# Side-chain replacements in a minibinder against Csl4

The target was exosome complex component Csl4 from *Archaeoglobus fulgidus*.

Target sequence: MRFVMPGDRIGSAEEYVKGEGVYEEGGELFAAVAGKLIIKDRVAKVESISPIPEIVKGDVVLGRVVDLRNSIALIEVSSKKGENRGPSNRGIGILHVSNVDEGYVKEISEAVGYLDILKARVIGDNLRLSTKEEEMGVLRALCSNCKTEMVREGDILKCPECGRVEKRKISTDYGKGEW

Starting binder: NEIIERLLKTLFHANEKYEEVADSGDLDYEKITTYYDVIYSSLEMLFMVMSEEQKQGLIAELKKKGLKMAVYIFQNQ

Computed backbone of the complex, before any changes:
Amino acid sequence: MRFVMPGDRIGSAEEYVKGEGVYEEGGELFAAVAGKLIIKDRVAKVESISPIPEIVKGDVVLGRVVDLRNSIALIEVSSKKGENRGPSNRGIGILHVSNVDEGYVKEISEAVGYLDILKARVIGDNLRLSTKEEEMGVLRALCSNCKTEMVREGDILKCPECGRVEKRKISTDYGKGEW
Amino acid sequence: NEIIERLLKTLFHANEKYEEVADSGDLDYEKITTYYDVIYSSLEMLFMVMSEEQKQGLIAELKKKGLKMAVYIFQNQ
């Protein structure tokens, strides 16, 4: 059994086909995660010591925004809606601005904010997400000024401490604590 | 110490690649998720092997470099 660490060289891309937990740079294959290296039928795979629960297209997931760019937000997926109480997994979902709402949204930051808790549907490979559905979207947001949990007022969020107003794609379940 | 140095090299290389692909006009979702995984796994392993003094030093360096996601990941181990 070979144990590998992230960044460990596995071999040449001419020798092996990359599988799960393996990435290619400059014709070489490397471990993306820590775990057990398995080579079968010339496919190199790393079986992670921290496995991600199986999440498939059509699932509804809960997550937290951990990175915001112009067109995408990265979402740390913590669980499927209505499932298990296990430790948070470490799956990362991607929410593209074209999938945040039914109407046009210019920048992803108009719909979600850093560290927001949101509910989303898995619509494709690589945990691609959508919040277009009414019940999807932001469930809890912190004021960007004072970090107080914001309260929904119609179509906007308002900080009860400092009065700041922010916009989100707000889930119909916002603030209910039932996520 | 050699393990820590290798993990740090991997971490910062992966962060550099992540920043390149996350800001690209042509979004490569596979590369984005791949380099996220390398960053996360490297920080997870560093957290397991570093002393508390070394952890505080890494947090300070990540903050100085503006690597907000990496700080979040490391502090939530």

All structures and binding effects here were computed, and none was measured.

## Design 1: E30H/Y72W

In the starting binder, the first baseline, Glu30 formed a salt bridge with target Lys18, and Tyr72 hydrogen-bonded to target Arg64 and Glu76. With E30H/Y72W, predicted binding came out weaker. His30 only grazed target Asn126, and Trp72 kept just the Glu76 hydrogen bond. Either lost polar link could have been responsible.

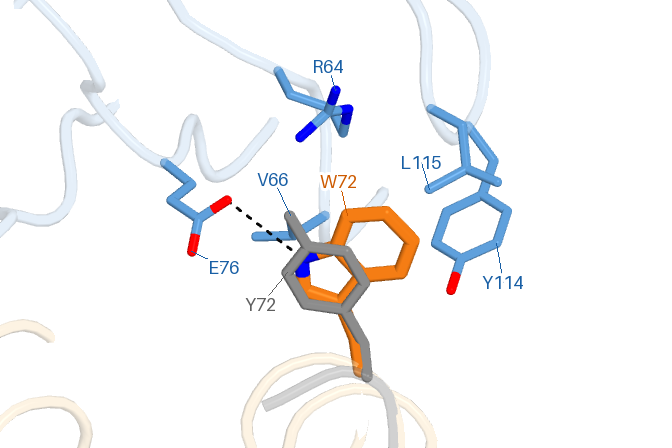
Y72W near Arg64 and Glu76, with the old side chain gray, the new one orange and target residues blue. In every panel, a dashed line is a polar contact in that particular model; the description keeps to bonds found in a majority of the models.

## Design 2: T10S/T34I

Binder Thr10 rested against target Pro6 and Gly7, and Thr34 against target Tyr23. After T10S/T34I, the binder was predicted to hold on about as tightly as the baseline, which stayed. Ile34 still touched Tyr23, while Ser10 exchanged packing for a hydrogen bond to the Pro6 backbone, perhaps an even trade.

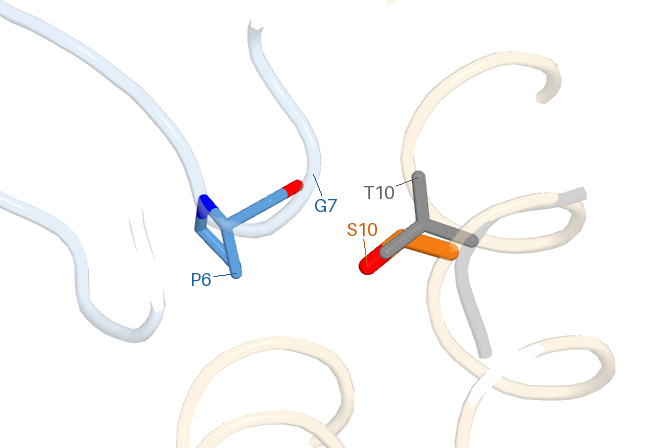
T10S beside target Pro6 and Gly7.

## Design 3: V38I/E44Q

On the binder's second helix, Val38 touched target Tyr23 and Ala32, and Glu44 hydrogen-bonded to target Ser50. The modeled interaction of the V38I/E44Q variant gained strength, making it the baseline. Both residues kept their partners. Isoleucine may have filled the nonpolar patch better, and glutamine bonded without carrying a charge, but neither replacement was tested alone.

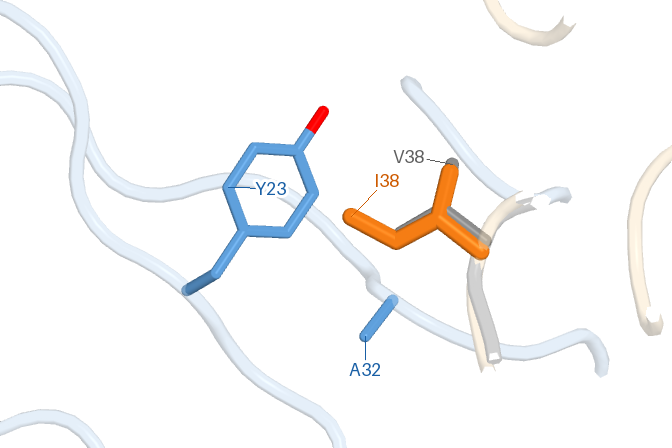
V38I beside target Tyr23 and Ala32.

## Design 4: S41Y/S51T/Y72N

Binder Ser41 sat against target Pro6 and Val33 and bonded to the Ala34 backbone. Binder Ser51 had no steady partner, while Tyr72 covered target Arg64, Val66, Glu76 and Leu115. Where S41Y/S51T/Y72N was made, predicted affinity slipped. The binder shifted, Tyr41 met target Pro87, and Asn72 retained only the Arg64 hydrogen bond. Crowding at 41 and lost aromatic packing at 72 were both plausible causes.

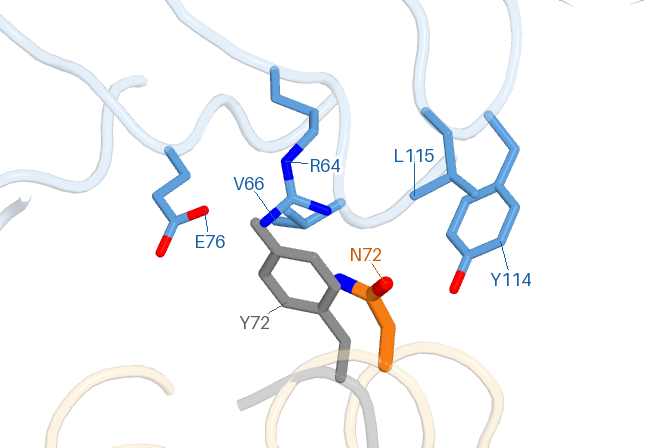
Y72N near target Arg64, Val66 and Glu76.

## Design 5: H13K/D23Y

Binder His13 hydrogen-bonded to target Glu25, while Asp23 made a salt bridge with target Arg69 and hydrogen bonds to Asn70. For predicted binding, H13K/D23Y was very harmful. Lys13 paired with Glu25, but the new tyrosine merely leaned on Arg69. Losing aspartate's charge and hydrogen bonds at this target loop seemed the likelier cause.

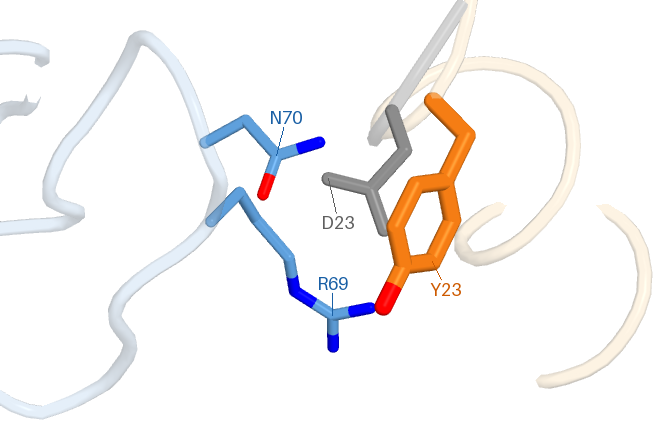
D23Y beside target Arg69 and Asn70.

## Design 6: I38V/S41Y

Binder Ile38 touched target Tyr23 and Ala32, and Ser41 nestled among target Pro6, Val33 and Ala34. With I38V/S41Y, computed binding came out weaker than the baseline's. Val38 kept both partners, but Tyr41 touched only Val33. Its ring was probably too large to reproduce serine's backbone hydrogen bond.

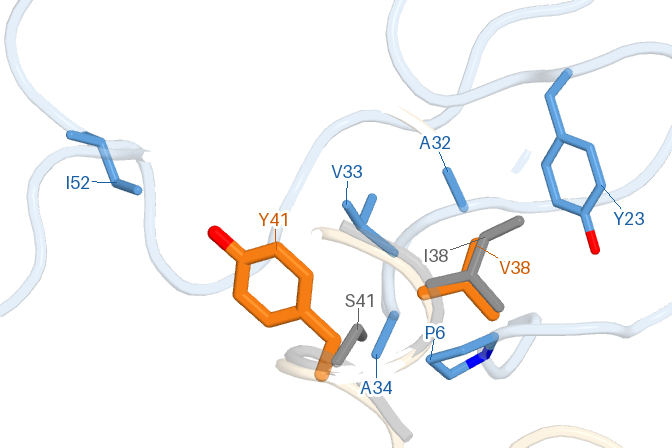
S41Y and I38V near target Pro6, Tyr23, Ala32 and Val33.

## Design 7: H13R/I38V

Binder His13 bonded to target Glu25, and Ile38 lay against target Tyr23 and Ala32. After H13R/I38V, the modeled binder held on more loosely than the baseline. Arg13 formed a salt bridge with Glu25 and Val38 kept its partners, but binder Asp23 and Ser41 lost hydrogen bonds to the target backbone, possibly outweighing the new pairing.

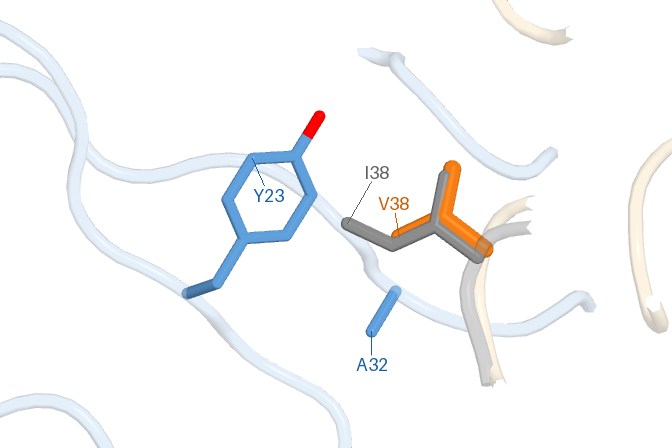
I38V beside target Tyr23 and Ala32.

## Design 8: T34I/M45A/M48A

Binder Thr34 touched target Tyr23, Met45 reached target Met5, Ala34 and Ile49, and Met48 had no lasting contact. The T34I/M45A/M48A variant roughly kept the baseline's predicted strength and was not adopted. Ala45 only brushed Met5, while Ile34 added target Ala32, which may have offset the lost packing.

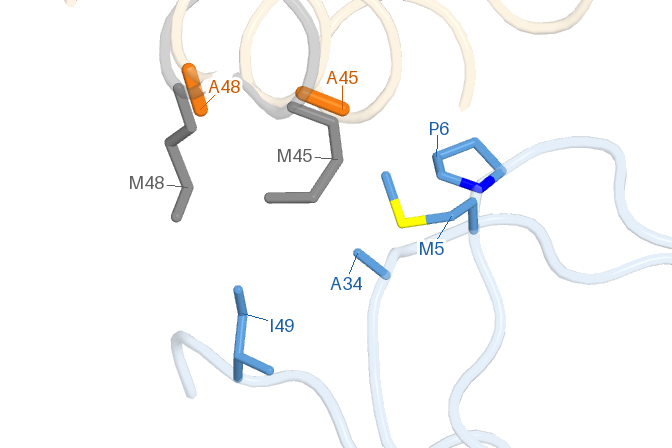
M45A and M48A with target Met5, Ala34 and Ile49.

## Design 9: H13K/I38V

Binder His13 engaged target Glu25, and Ile38 covered target Tyr23 and Ala32. Where H13K/I38V was made, predicted affinity was preserved, and the baseline stood. Val38 kept its contacts. Lys13 disengaged, but binder Lys17 paired with Glu25, perhaps compensating.

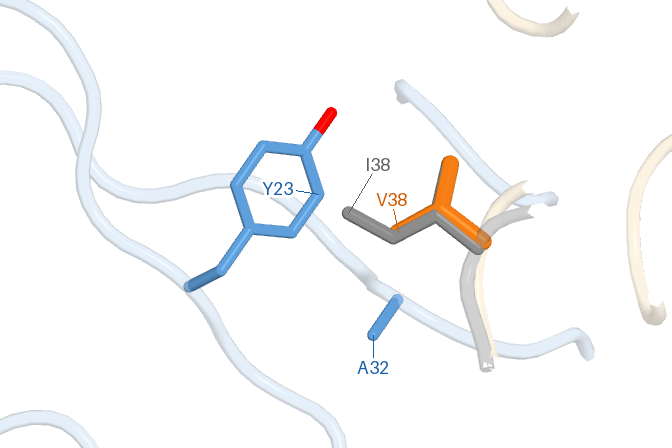
I38V with target Tyr23 and Ala32.

## Design 10: H13K/Y40E/Q44W

Binder His13 and Gln44 bonded to target Glu25 and Ser50 respectively, while Tyr40 skimmed target Pro87 and Arg90. For modeled binding, H13K/Y40E/Q44W was inconsequential, leaving the baseline in place. Lys13 paired with Glu25, Glu40 found no steady partner, and Trp44 lay on target Ile49. Nonpolar packing may have substituted for the Ser50 bond.

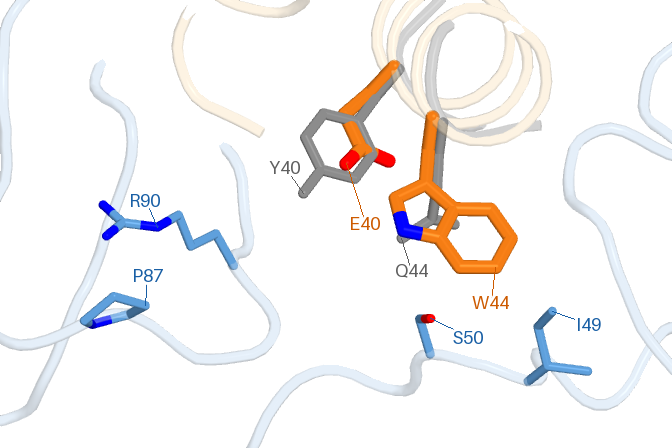
Q44W and Y40E with target Ile49, Ser50, Pro87 and Arg90.

## Design 11: H13S/D23T

Binder His13 contacted target Glu25, and Asp23 gripped target Arg69 and Asn70. With H13S/D23T, predicted binding came out weaker than the baseline's. Ser13 lost contact and Thr23 scarcely reached Arg69. Since binder Lys17 again picked up Glu25, the missing aspartate was the stronger suspect.

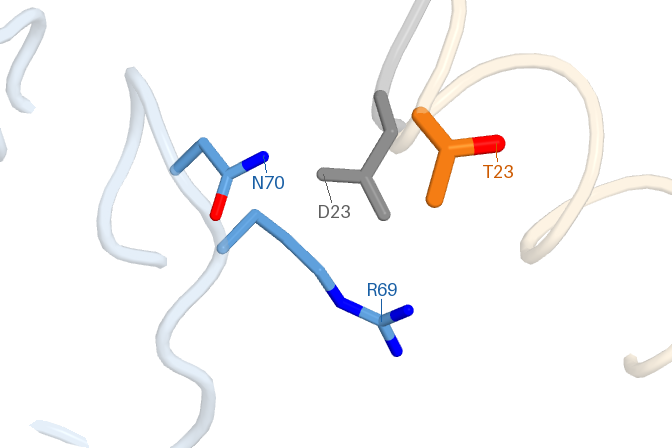
D23T beside target Arg69 and Asn70.

## Design 12: R6E/H13K/I38M

Binder Arg6 paired with target Asp8, His13 with target Glu25, and Ile38 touched target Tyr23 and Ala32. After R6E/H13K/I38M, the binder was expected to hold on about as tightly, so the baseline remained. Glu6 lost the salt bridge, binder Lys13 and Lys17 both paired with Glu25, and Met38 kept isoleucine's partners. The Asp8 bridge appeared dispensable in this combination.

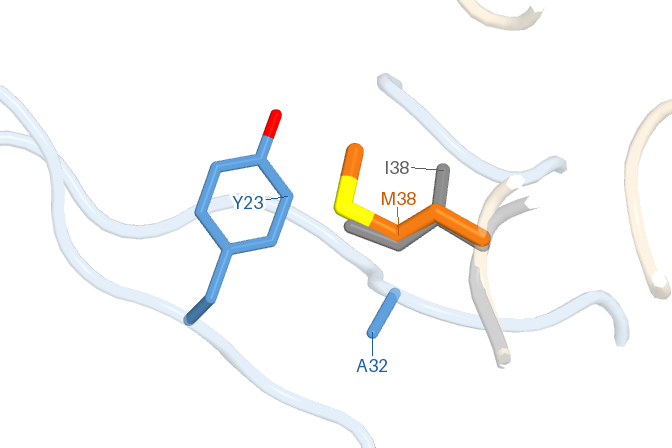
I38M beside target Tyr23 and Ala32.

## Design 13: S24A/K64R

Neither Ser24, in a binder loop, nor Lys64, on its third helix, steadily touched the target. The S24A/K64R variant's predicted interaction gained a little strength, and it became the baseline. The new residues made no steady contacts either, leaving the gain unexplained.

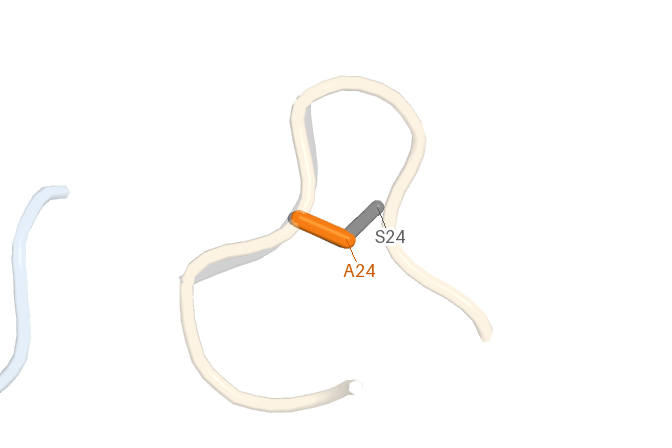
S24A, with no target residue close enough to draw.

## Design 14: E16A/G25E/Q75K

Binder Glu16, Gly25 and Gln75 all lacked stable target contacts. Where E16A/G25E/Q75K was made, computed affinity climbed, and all three were carried into the baseline. They gained no partners themselves, but binder Tyr18 and Glu19 now lay against target Arg69, with Glu19 giving up its salt bridge. Binder Asp23 traded its hydrogen bonds with target Asn70 for one from its own backbone. An indirect adjustment at this loop was possible, though the contacts gave no clear explanation.

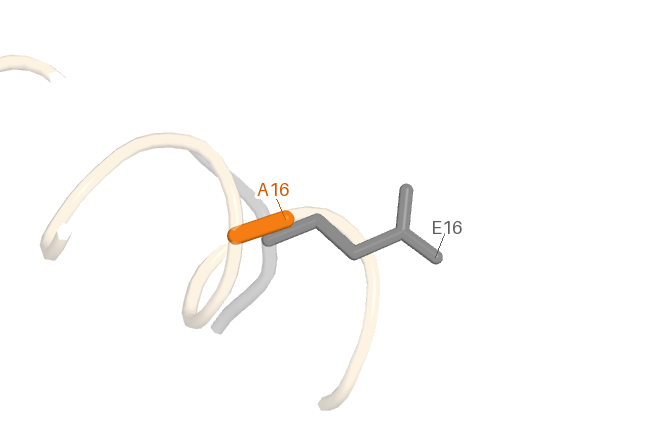
E16A, with no target residue near enough to show.

## Design 15: T33L/L58F

Binder Thr33 lightly touched target Ile94 and Asn126, while Leu58 had no regular target partner. For predicted binding, T33L/L58F was harmful. Leu33 made fuller contact with both residues and Phe58 stayed unengaged, but binder Gln44 lost target Ser50 and binder Met69 lost target Val66. The added bulk may have disturbed the fit elsewhere.

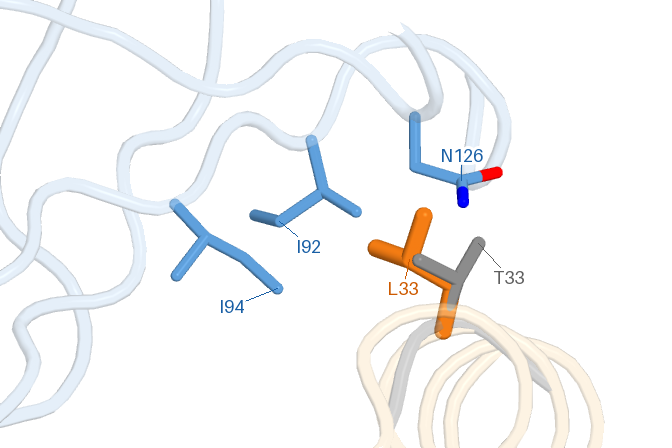
T33L near target Ile92, Ile94 and Asn126.

## Design 16: I32F/M45F

Binder Ile32 rested on target Ile94, and Met45 on target Met5, Pro6 and Ala34. With I32F/M45F, predicted binding came out far weaker than the baseline's. The binder could not be placed reliably, so its new contacts were unknown. One or both rigid rings may have overfilled these nonpolar sites.

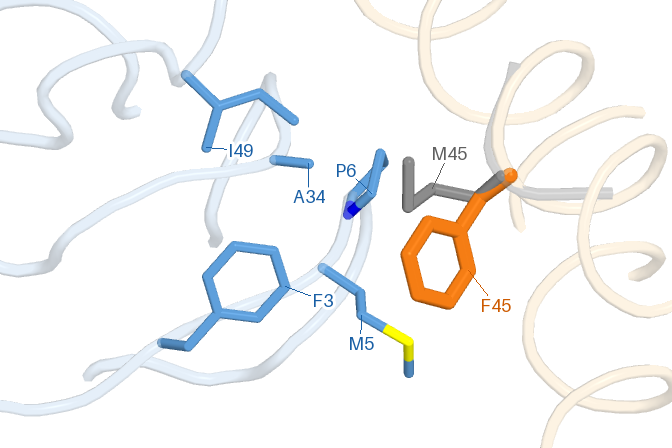
M45F with target Met5, Pro6, Ala34 and Ile49.

## Design 17: H13R/I38V/S41Y

Binder His13 bonded to target Glu25, Ile38 touched target Tyr23 and Ala32, and Ser41 bonded to the target's Ala34 backbone. After H13R/I38V/S41Y, the modeled binder held on more loosely than the baseline. Arg13 paired with Glu25 and Val38 kept its partners, but Tyr41 touched only target Val33, again suggesting a site suited to a small residue.

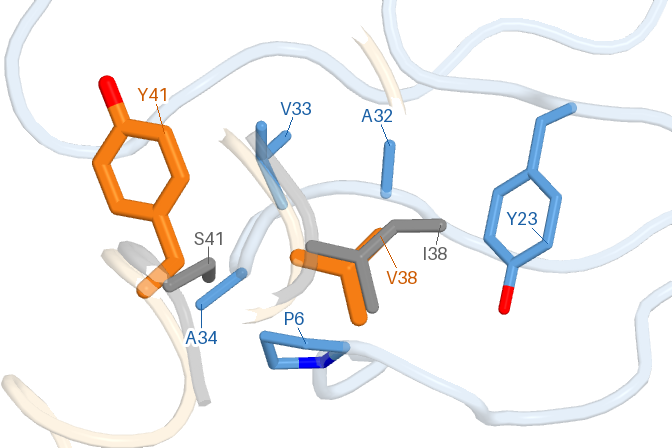
S41Y and I38V near target Tyr23, Ala32, Val33 and Ala34.

## The final binder: E16A/S24A/G25E/V38I/E44Q/K64R/Q75K

Design 14 was the best overall, with a confidently modeled interface and far stronger predicted binding than the start.

Final sequence: NEIIERLLKTLFHANAKYEEVADAEDLDYEKITTYYDIIYSSLQMLFMVMSEEQKQGLIAELKRKGLKMAVYIFKNQ

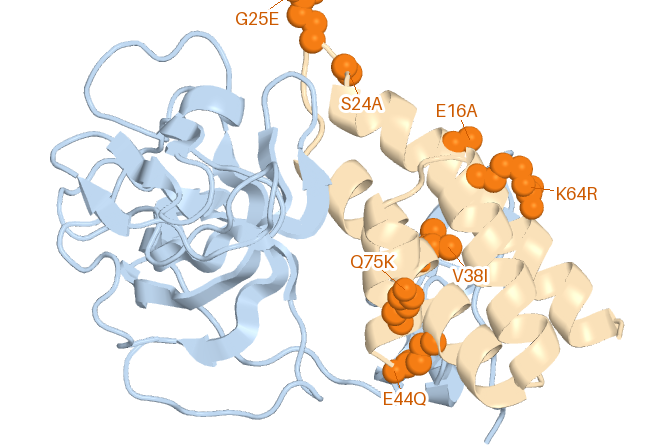
The final complex, with the target pale blue, the binder pale orange and side chains that differ from the start as orange spheres.

## What the predictions favored

The predictions favored aspartate at binder position 23, facing target Arg69 and Asn70, and a small hydrogen-bonding serine at 41, against the target's Ala34 backbone. At 72 they favored tyrosine, which combined ring packing with hydrogen bonds to target Arg64 and Glu76. Because replacements always came in groups, these preferences were inferences.

Along the binder's second helix, the best model used aliphatic side chains: Ile32 on target Ile94, Ile38 on target Tyr23 and Ala32, and Met45 by target Met5. Neutral Gln44 bonded to target Ser50. Binder positions 6, 10, 13, 34, 38, 40, 44 and 45 tolerated some changes, and positions without direct contacts were worth varying too.

The predictions argued against removing Asp23 or Tyr72, putting tyrosine at 41, combining H13R with I38V, and adding bulk through T33L/L58F or especially I32F/M45F.